The target was the ribonuclease VapC from Actinomycetes.

Target sequence: MIVDTSAVIAILFFEPEADEFFDHLASERAVMSAASYVECSVVTDRATTDRFRRPVNPSDLRAYTRRAVDRIVTDLDILISPVTREQADLARTAHRLYGAGSGSPARLNFGDCFSYALAKDTDQPLLYKGTDFDHTDVRIFRR

Starting antibody Fv, with each chain numbered sequentially: VH: QVQLVQSGAEVKKPGSSVKVSCKASGGTFDDLSISWVRQAPGQGLEWMGGIRIFLLITNYAQKFQGRVTITADESSAYMELSSLRSEDTAVYYCATSEDFALGRPFDYWGQGTLVTVSS VL: DIQMTQSPSTLSASVGDRVTITCRASQNASNRLAWYQQKPGKAPNLLIYKISSLGTGVPSRFSGSGSGTEFTLTISSLQPDDLATYYCQQNRQGVTFGQGTKVEVK

The two are predicted to dock like this:
């Protein structure tokens, strides 16, 4: 299966979907786009900045978020796949059809386009949180 | 290696509150989740709740929701149990796991704190 | 929350015996199953996590097995130092422990 950034973030922050996503990722081979892997750190940096109650220098925050993301990737044996030219072309198409400003209710952001591209390129279902991909033609893991 | 040292034994009257501390040393405190587990005399282990240290996110067992409050500072976690009853007489343990790994067990345990609730 | 039921409640065995303790979950616990040993007057100590992975410094005579809703802790050759109460724990849905199994050495 292909895993989007949103699923990893749900696990990290113990969101309601965390247990379900963890079980799926622990039982099946998972692949994540290298772009989505970078996005995991960007999103986690921002989310912890918003929640952290004590002053933290940016270096300590980034060290924590890197350890957190990498622990999940390692524990669940998530393969990080490089972005190929074919995937970049699919991501450009995804942005045109489903991106913010396209008129589509999907409103895929930059990072979403690479999860879409990897899922389409490999013809594998996508694991994600929320509704963004519901309005695309990507195959959805467990509906 | 992480070491957990708890505050000393307490004797409390029914209706009062108790606050037990758990000081962590070794390792990286911000990478921890601290849980509180109690054991009444001759009984089994009962999870009360926990805190993810870096994020300060708490969760509580439904049985204790509304009576237990878990907090943390830079090196310690605290568990406060209010409206004490004789049934709350127990040894209270703090225990730790890695913050960002679901399904991780309690790797390190404090020595326990006996709380006795009697009139 | 997933409820855990241990059996037996108490077990008496001789040094060298093979000892088996079972734990049943009320619903699928996935691989989020651990075993703890608690000696009298001491804090619990991690034995097994993820069903079958040994904790740090745990003797190889301890092993775990099972899947889904049924799990087993085995002590291949009971030692005097194994006098303790043993608990299973799941953390897939809530955090719950079995009632415990007290192991007595004859």
């Amino acid at each position: 299966m292909i895993v989007d950034t949103s699923a990893v973030i749900a696990i990290l922050f113990f969101e309601p979907e965390a247990d379900e996503f963890f079980d799926h990722l622990a039982s099946e081979r998972a692949v994540m786009s290298a772009a989505s892997y970078v996005e995991c750190s960007v999103v986690t940096d921002r989310a912890t900045t918003d929640r952290f109650r004590r002053p933290v220098n940016p270096s300590d925050l980034r060290a924590y978020t890197r350890r957190a993301v990498d622990r999940i990737v390692t524990d669940l044996d998530i393969l990080i796949s490089p972005v190929t030219r074919e995937q970049a072309d699919l991501a450009r198409t995804a942005h045109r059809l489903y991106g913010a400003g396209s008129g589509s209710p999907a409103r895929l952001n930059f990072g979403d386009c690479f999860s879409y591209a990897l899922a389409k390129d490999t013809d594998q279902p996508l694991l994600y949180k929320g509704t963004d991909f519901d309005h695309t033609d990507v195959r959805i893991f467990r509906r | 290696q992480v070491q957990l040292v708890q505050s000393g034994a307490e004797v409390k009257k029914p209706g009062s509150s108790v606050k037990v501390s758990c000081k962590a040393s070794g390792g990286t405190f911000d990478d921890l989740s601290i849980s509180w587990v109690r054991q009444a005399p001759g009984q089994g282990l009962e999870w009360m709740g926990g805190i993810r240290i870096f994020l300060l996110i708490t969760n509580y067992a439904q049985k204790f929701q509304g009576r237990v409050t878990i907090t943390a500072d830079e090196s310690s976690a605290y568990m406060e149990l209010s409206s004490l009853r004789s049934e709350d007489t127990a040894v209270y343990y703090c225990a730790t796991s890695e913050d960002f790994a679901l399904g991780r067990p309690f790797d390190y345990w404090g020595q326990g704190t006996l709380v006795t609730v009697s009139s | 929350d997933i409820q855990m039921t241990q059996s037996p409640s108490t077990l008496s065995a001789s040094v060298g015996d093979r000892v088996t303790i079972t734990c049943r979950a009320s619903q699928n616990a996935s691989n989020r199953l651990a075993w703890y040993q608690q000696k009298p007057g001491k804090a619990p100590n991690l034995l097994i996590y993820k069903i079958s992975s040994l904790g740090t410094g745990v003797p190889s005579r301890f092993s775990g097995s099972g899947s889904g809703t049924e799990f087993t802790l085995t002590i291949s050759s009971l030692q005097p130092d194994d006098l303790a109460t043993y608990y299973c724990q799941q953390n897939r849905q809530g955090v719950t422990f079995g009632q415990g199994t007290k192991v007595e050495v004859k």

All structures and binding effects described here were predicted by computation, and none was measured.

## Trial 1: Heavy-chain Thr28 and Phe54

Heavy-chain Thr28Asn/Phe54Met gave a large predicted gain in binding and became the reference. Position 28, in CDR-H1, only grazed target Arg67 before and after. In CDR-H2, Phe54 had rested against target Thr48, Phe52, Leu61 and Tyr64, whereas methionine lay on the helical Arg67 and Ala68. The antibody shifted, and heavy-chain Asp30 gained a hydrogen bond to target Tyr64. The flexible methionine may have allowed better seating, although neither mutation was tested alone.

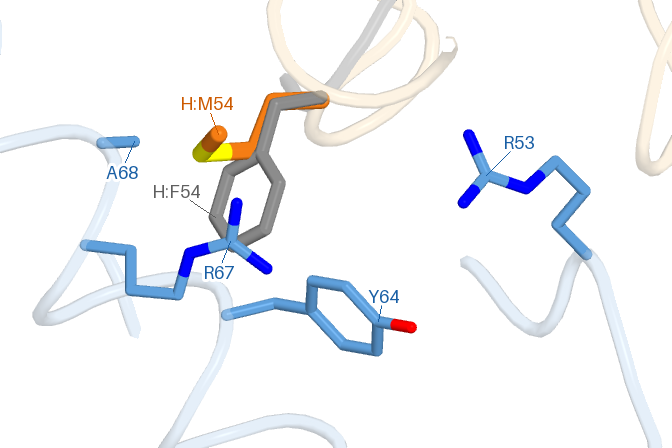
Heavy-chain Phe54Met near target Arg53, Tyr64, Arg67 and Ala68 (blue), with the old side chain (gray) overlaid on the pose of the new one (orange). Throughout, dashed lines are the polar contacts of just the one model drawn; the text goes by what most predictions agree on, which may be fewer bonds.

## Trial 2: Heavy-chain Leu56

Heavy-chain Leu56Asp was predicted to diminish binding sharply. The CDR-H2 leucine had brushed target Arg51 and Arg53. Aspartate settled against Arg53, but the pose moved, separating heavy-chain Asp30 from target Tyr64 and heavy-chain Asp31 from target Arg71. New contacts elsewhere apparently failed to compensate.

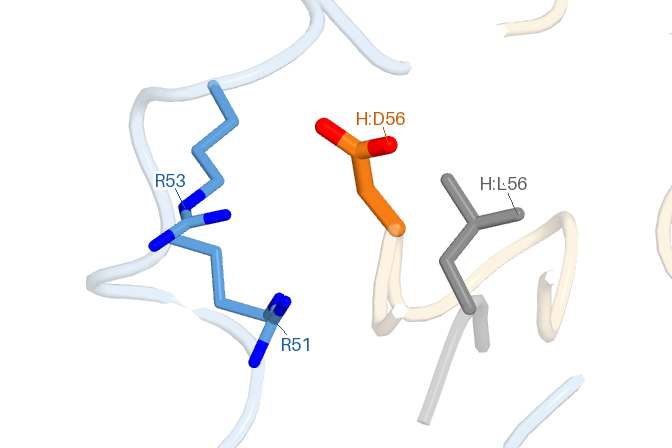
Heavy-chain Leu56Asp beside target Arg51 and Arg53.

## Trial 3: Heavy-chain Ile57 and Phe100

Heavy-chain Ile57Phe/Phe100Arg was computed to be highly unfavorable. Ile57, in CDR-H2, had covered target Leu12, Phe13 and Phe14, while Phe100, in CDR-H3, had leaned on target Arg71 and Ile72. The variant could not be placed reliably, so crowding at 57 and charge repulsion at 100 remained only possibilities.

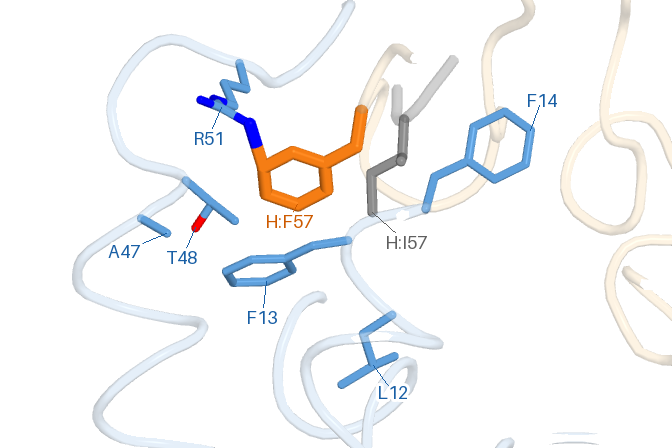
Heavy-chain Ile57Phe with target Leu12, Phe13, Phe14 and nearby residues.

## Trial 4: Heavy-chain Asp30 and Ile53

Heavy-chain Asp30Tyr/Ile53Leu left predicted binding about the same and was not kept. Tyrosine preserved the packing against target Tyr64 but gave up the aspartate's hydrogen bond to it and the salt bridge to target Arg54. Position 53 made no persistent contact either way. Those polar interactions may have been dispensable, or offset by aromatic packing.

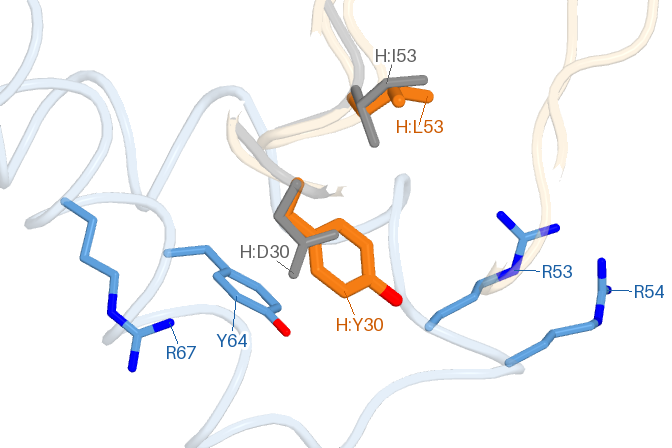
Heavy-chain Asp30Tyr/Ile53Leu near target Arg53, Arg54, Tyr64 and Arg67.

## Trial 5: Heavy-chain Ile57 and Arg104

A large predicted loss followed heavy-chain Ile57Met/Arg104Asn. Methionine still touched target Phe13 and Phe14 but traded Leu12 for Arg51. In CDR-H3, the shorter, neutral asparagine forfeited the salt bridge to target Asp19. Either mutation could have been responsible.

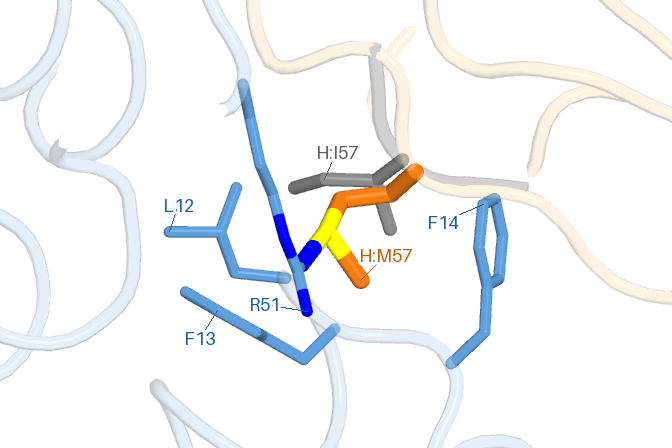
Heavy-chain Ile57Met with target Leu12, Phe13, Phe14 and Arg51.

## Trial 6: Heavy-chain Ile53 and Asn59

Heavy-chain Ile53Leu/Asn59His was computed to be roughly neutral, and the reference stood. Leu53 only skimmed target Arg53, and histidine lay against target Phe14 as asparagine had, so CDR-H2 offered much the same contacts.

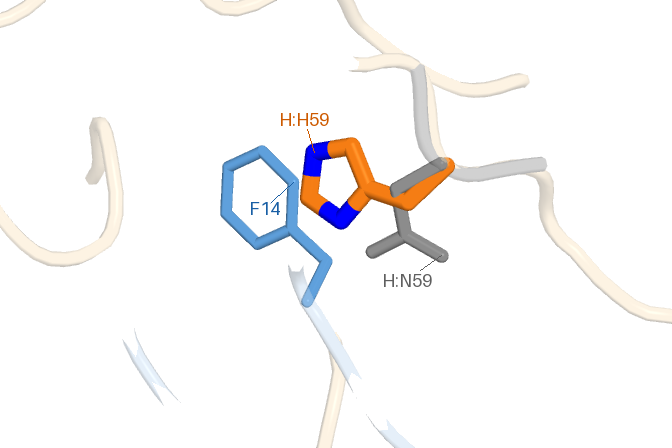
Heavy-chain Asn59His beside target Phe14.

## Trial 7: Light-chain Gln93

Light-chain Gln93Arg was predicted to boost binding and was carried into the reference. The CDR-L3 glutamine had scarcely reached target Asp19. Arginine packed against that residue and formed a salt bridge with target Asp23, a helical turn away. Its length and positive charge probably suited this acidic patch.

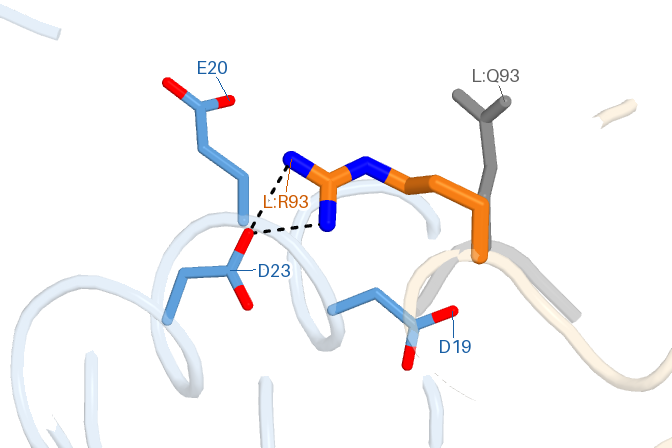
Light-chain Gln93Arg with target Asp19, Glu20 and Asp23.

## Trial 8: Heavy-chain Leu56 revisited

On the updated reference, heavy-chain Leu56Asp again produced a large predicted loss. Here leucine had rested on target Arg54, and aspartate formed a salt bridge with target Arg53. The antibody moved, however, and heavy-chain Asp30 and Asp31 lost the same contacts as in trial 2. An attractive local charge pair seemed to come at the expense of the wider fit.

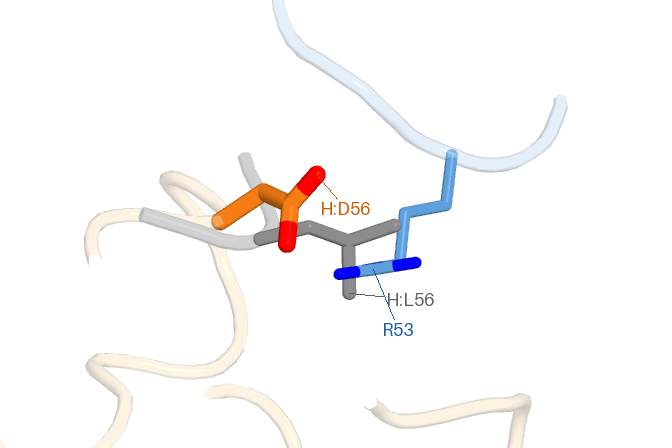
Heavy-chain Leu56Asp beside target Arg53, with the old binder overlaid on the new pose.

## Trial 9: Heavy-chain Met54

Heavy-chain Met54Asp was computed to be strongly unfavorable. Methionine's packing against target Arg67 and Ala68 gave way to glancing contacts with Phe52, Tyr64, Ala68 and Arg71, and heavy-chain Arg104 lost its salt bridge to target Asp19. Despite the nearby arginines, this site appeared to prefer a longer, nonpolar side chain.

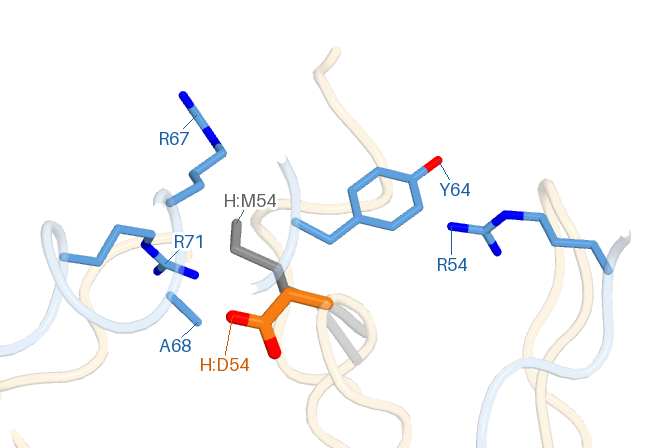
Heavy-chain Met54Asp among target Arg54, Tyr64, Arg67, Ala68 and Arg71.

## Trial 10: Heavy-chain Phe100

Heavy-chain Phe100Glu was predicted to diminish binding greatly. The ring had lain against target Arg71 and Ile72, with the backbone hydrogen-bonded to target Asp75. No dependable pose emerged for the glutamate variant, leaving lost hydrophobic packing a plausible but unconfirmed cause.

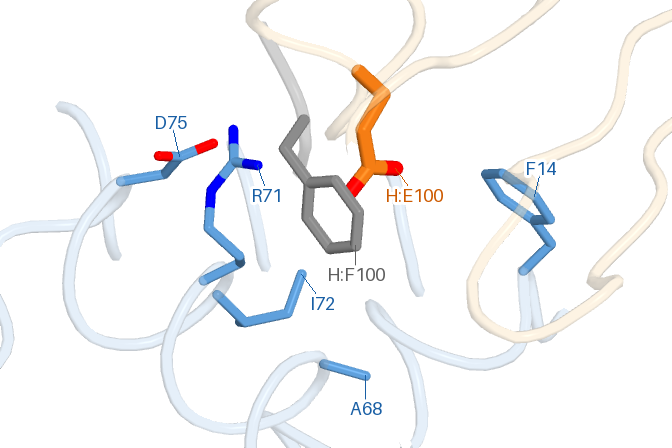
Heavy-chain Phe100Glu overlaid on the earlier pose, near target Phe14, Ala68, Arg71, Ile72 and Asp75.

## Trial 11: Light-chain Ser30

Light-chain Ser30Ala made no appreciable difference to predicted binding and was not retained. Neither residue at this CDR-L1 position engaged the target steadily, so the hydroxyl probably contributed little.

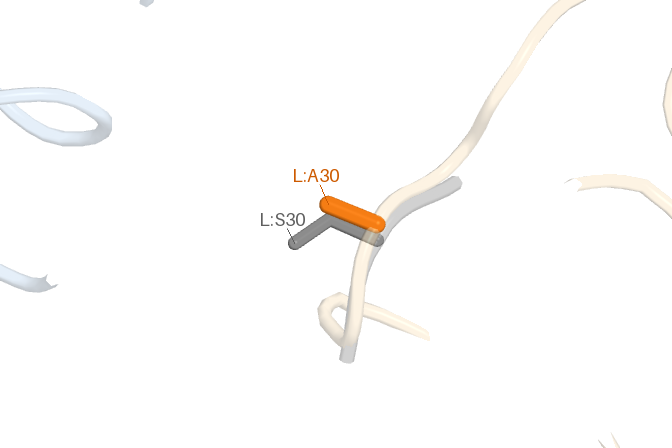
Light-chain Ser30Ala, with no target residue near enough to show.

## Trial 12: Heavy-chain Phe100 and light-chain Arg92

The pair heavy-chain Phe100Leu/light-chain Arg92Gly brought a large predicted loss. In a shifted pose, leucine met target Tyr64, Arg67, Ala68 and Arg71 but left Ile72. Glycine removed a CDR-L3 salt bridge to target Asp23, and heavy-chain Arg104 ended up near the like-charged target Arg71. The effects of the two mutations could not be separated.

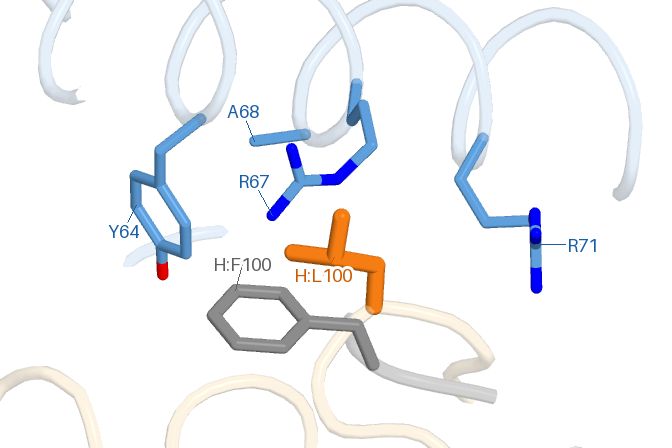
Heavy-chain Phe100Leu near target Tyr64, Arg67, Ala68 and Arg71, with the old binder overlaid on the new pose.

## Trial 13: Heavy-chain Asp31

Heavy-chain Asp31Asn was computed to be very unfavorable. The CDR-H1 aspartate had formed salt bridges with target Arg67 and Arg71, whereas asparagine offered only a hydrogen bond to Arg67, and the pose changed. Because these side chains are nearly the same shape, the negative charge was probably what mattered.

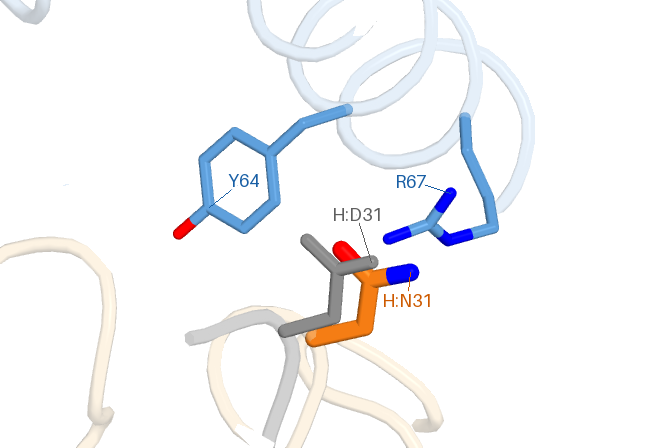
Heavy-chain Asp31Asn near target Tyr64 and Arg67, with the old binder overlaid on the new pose.

## Trial 14: Heavy-chain Arg52

Heavy-chain Arg52Pro was predicted to diminish binding severely. The arginine had hydrogen-bonded to the backbone of target Leu12 and rested against Phe14. The variant's placement was uncertain, but proline cannot donate such a bond and may also have distorted CDR-H2.

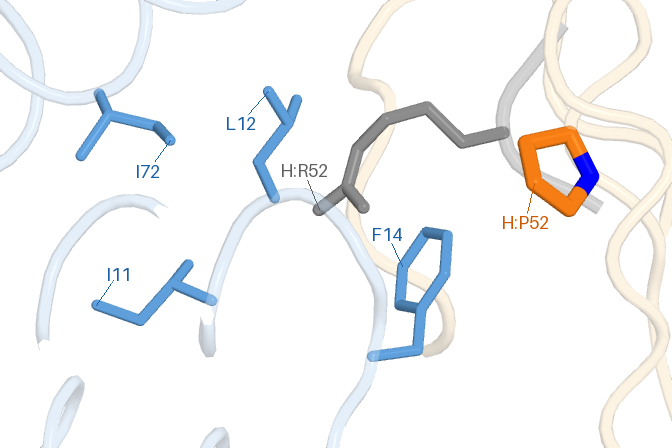
Heavy-chain Arg52Pro with target Ile11, Leu12, Phe14 and Ile72.

## Trial 15: Heavy-chain Thr58

With heavy-chain Thr58Lys came a large predicted loss. The CDR-H2 threonine had only grazed target Phe14, and lysine found no stable partner on the target. The antibody shifted, breaking the salt bridge between heavy-chain Asp31 and target Arg71, but the local contacts did not explain why.

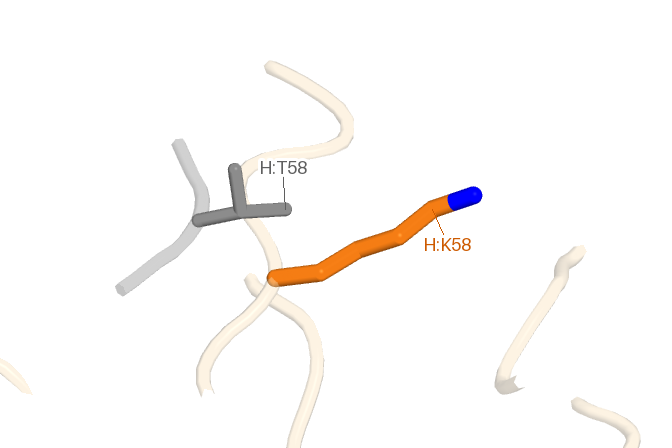
Heavy-chain Thr58Lys, with no target residue close enough to appear.

## Trial 16: Heavy-chain Ile57

Heavy-chain Ile57Tyr was computed to be highly unfavorable. Isoleucine had spanned target Leu12, Phe13 and Phe14, while tyrosine retained only Phe14. The pose moved, and heavy-chain Arg52 lost its hydrogen bond to target Leu12. This suggested a preference for a compact, branched side chain, consistent with the paired trials containing phenylalanine and methionine.

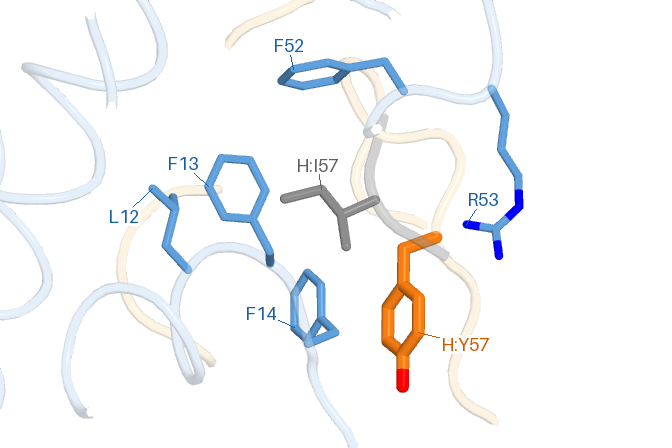
Heavy-chain Ile57Tyr with target Leu12, Phe13, Phe14, Phe52 and Arg53.

## Trial 17: Heavy-chain Ala101

Heavy-chain Ala101Val gave a predicted gain and became the reference. The CDR-H3 alanine had touched target Phe22, and valine extended that packing to Ile72, Asp75 and Leu76. Backbone hydrogen bonds from heavy-chain positions 100 and 101 to target Asp75 disappeared, but so did a close approach between that aspartate and heavy-chain Asp99. Fuller hydrophobic packing and less repulsion probably outweighed the lost bonds.

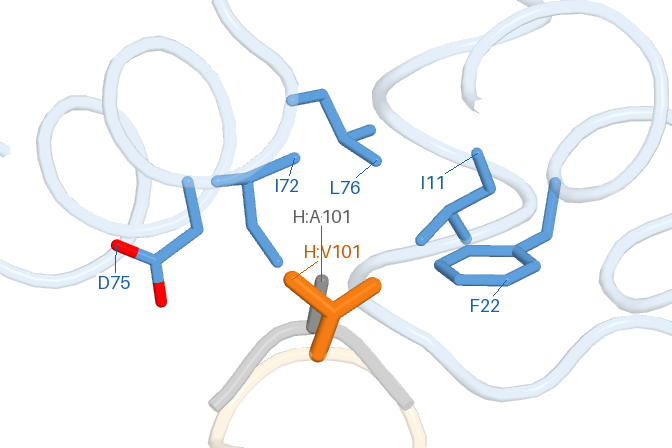
Heavy-chain Ala101Val among target Ile11, Phe22, Ile72, Asp75 and Leu76.

## What the predictions favored

The best design combined heavy-chain Thr28Asn/Phe54Met/Ala101Val with light-chain Gln93Arg. It showed a large predicted gain over the start, and its interface was modelled with confidence.

Final design: VH: QVQLVQSGAEVKKPGSSVKVSCKASGGNFDDLSISWVRQAPGQGLEWMGGIRIMLLITNYAQKFQGRVTITADESSAYMELSSLRSEDTAVYYCATSEDFVLGRPFDYWGQGTLVTVSS VL: DIQMTQSPSTLSASVGDRVTITCRASQNASNRLAWYQQKPGKAPNLLIYKISSLGTGVPSRFSGSGSGTEFTLTISSLQPDDLATYYCQQNRRGVTFGQGTKVEVK

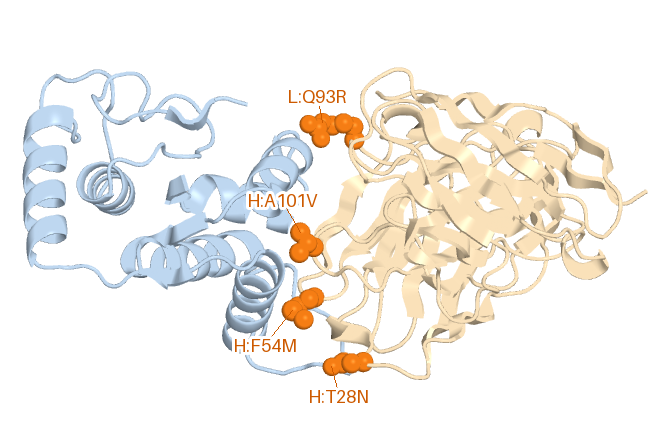
The final complex, with the target pale blue, the binder pale orange and the side chains that differ from the start as orange spheres.

The predictions favored nonpolar packing flanked by complementary charges. On the heavy chain, that meant flexible Met54 against target Arg67 and Ala68, branched Ile57 over target Leu12 to Phe14, aromatic Phe100 on target Arg71 and Ile72, and Val101 against target Phe22, Ile72 and Leu76. Heavy-chain Leu55 and Leu102 added packing but were never varied.

Among polar contacts, they favored a negative charge at heavy-chain 31 for target Arg67 and Arg71, and heavy-chain Arg52 for the target backbone at Ile11 and Leu12. The target's acidic Asp19 and Asp23 were met by arginines at heavy-chain 104 and light-chain 32, 92 and 93, of which only the last was tested alone.

They disfavored acidic residues at heavy-chain 54, 56 and 100, neutralizing heavy-chain Asp31, and placing proline at 52, tyrosine at 57 or lysine at 58 in CDR-H2. A new salt bridge was not enough for a predicted gain when the rest of the interface moved out of place.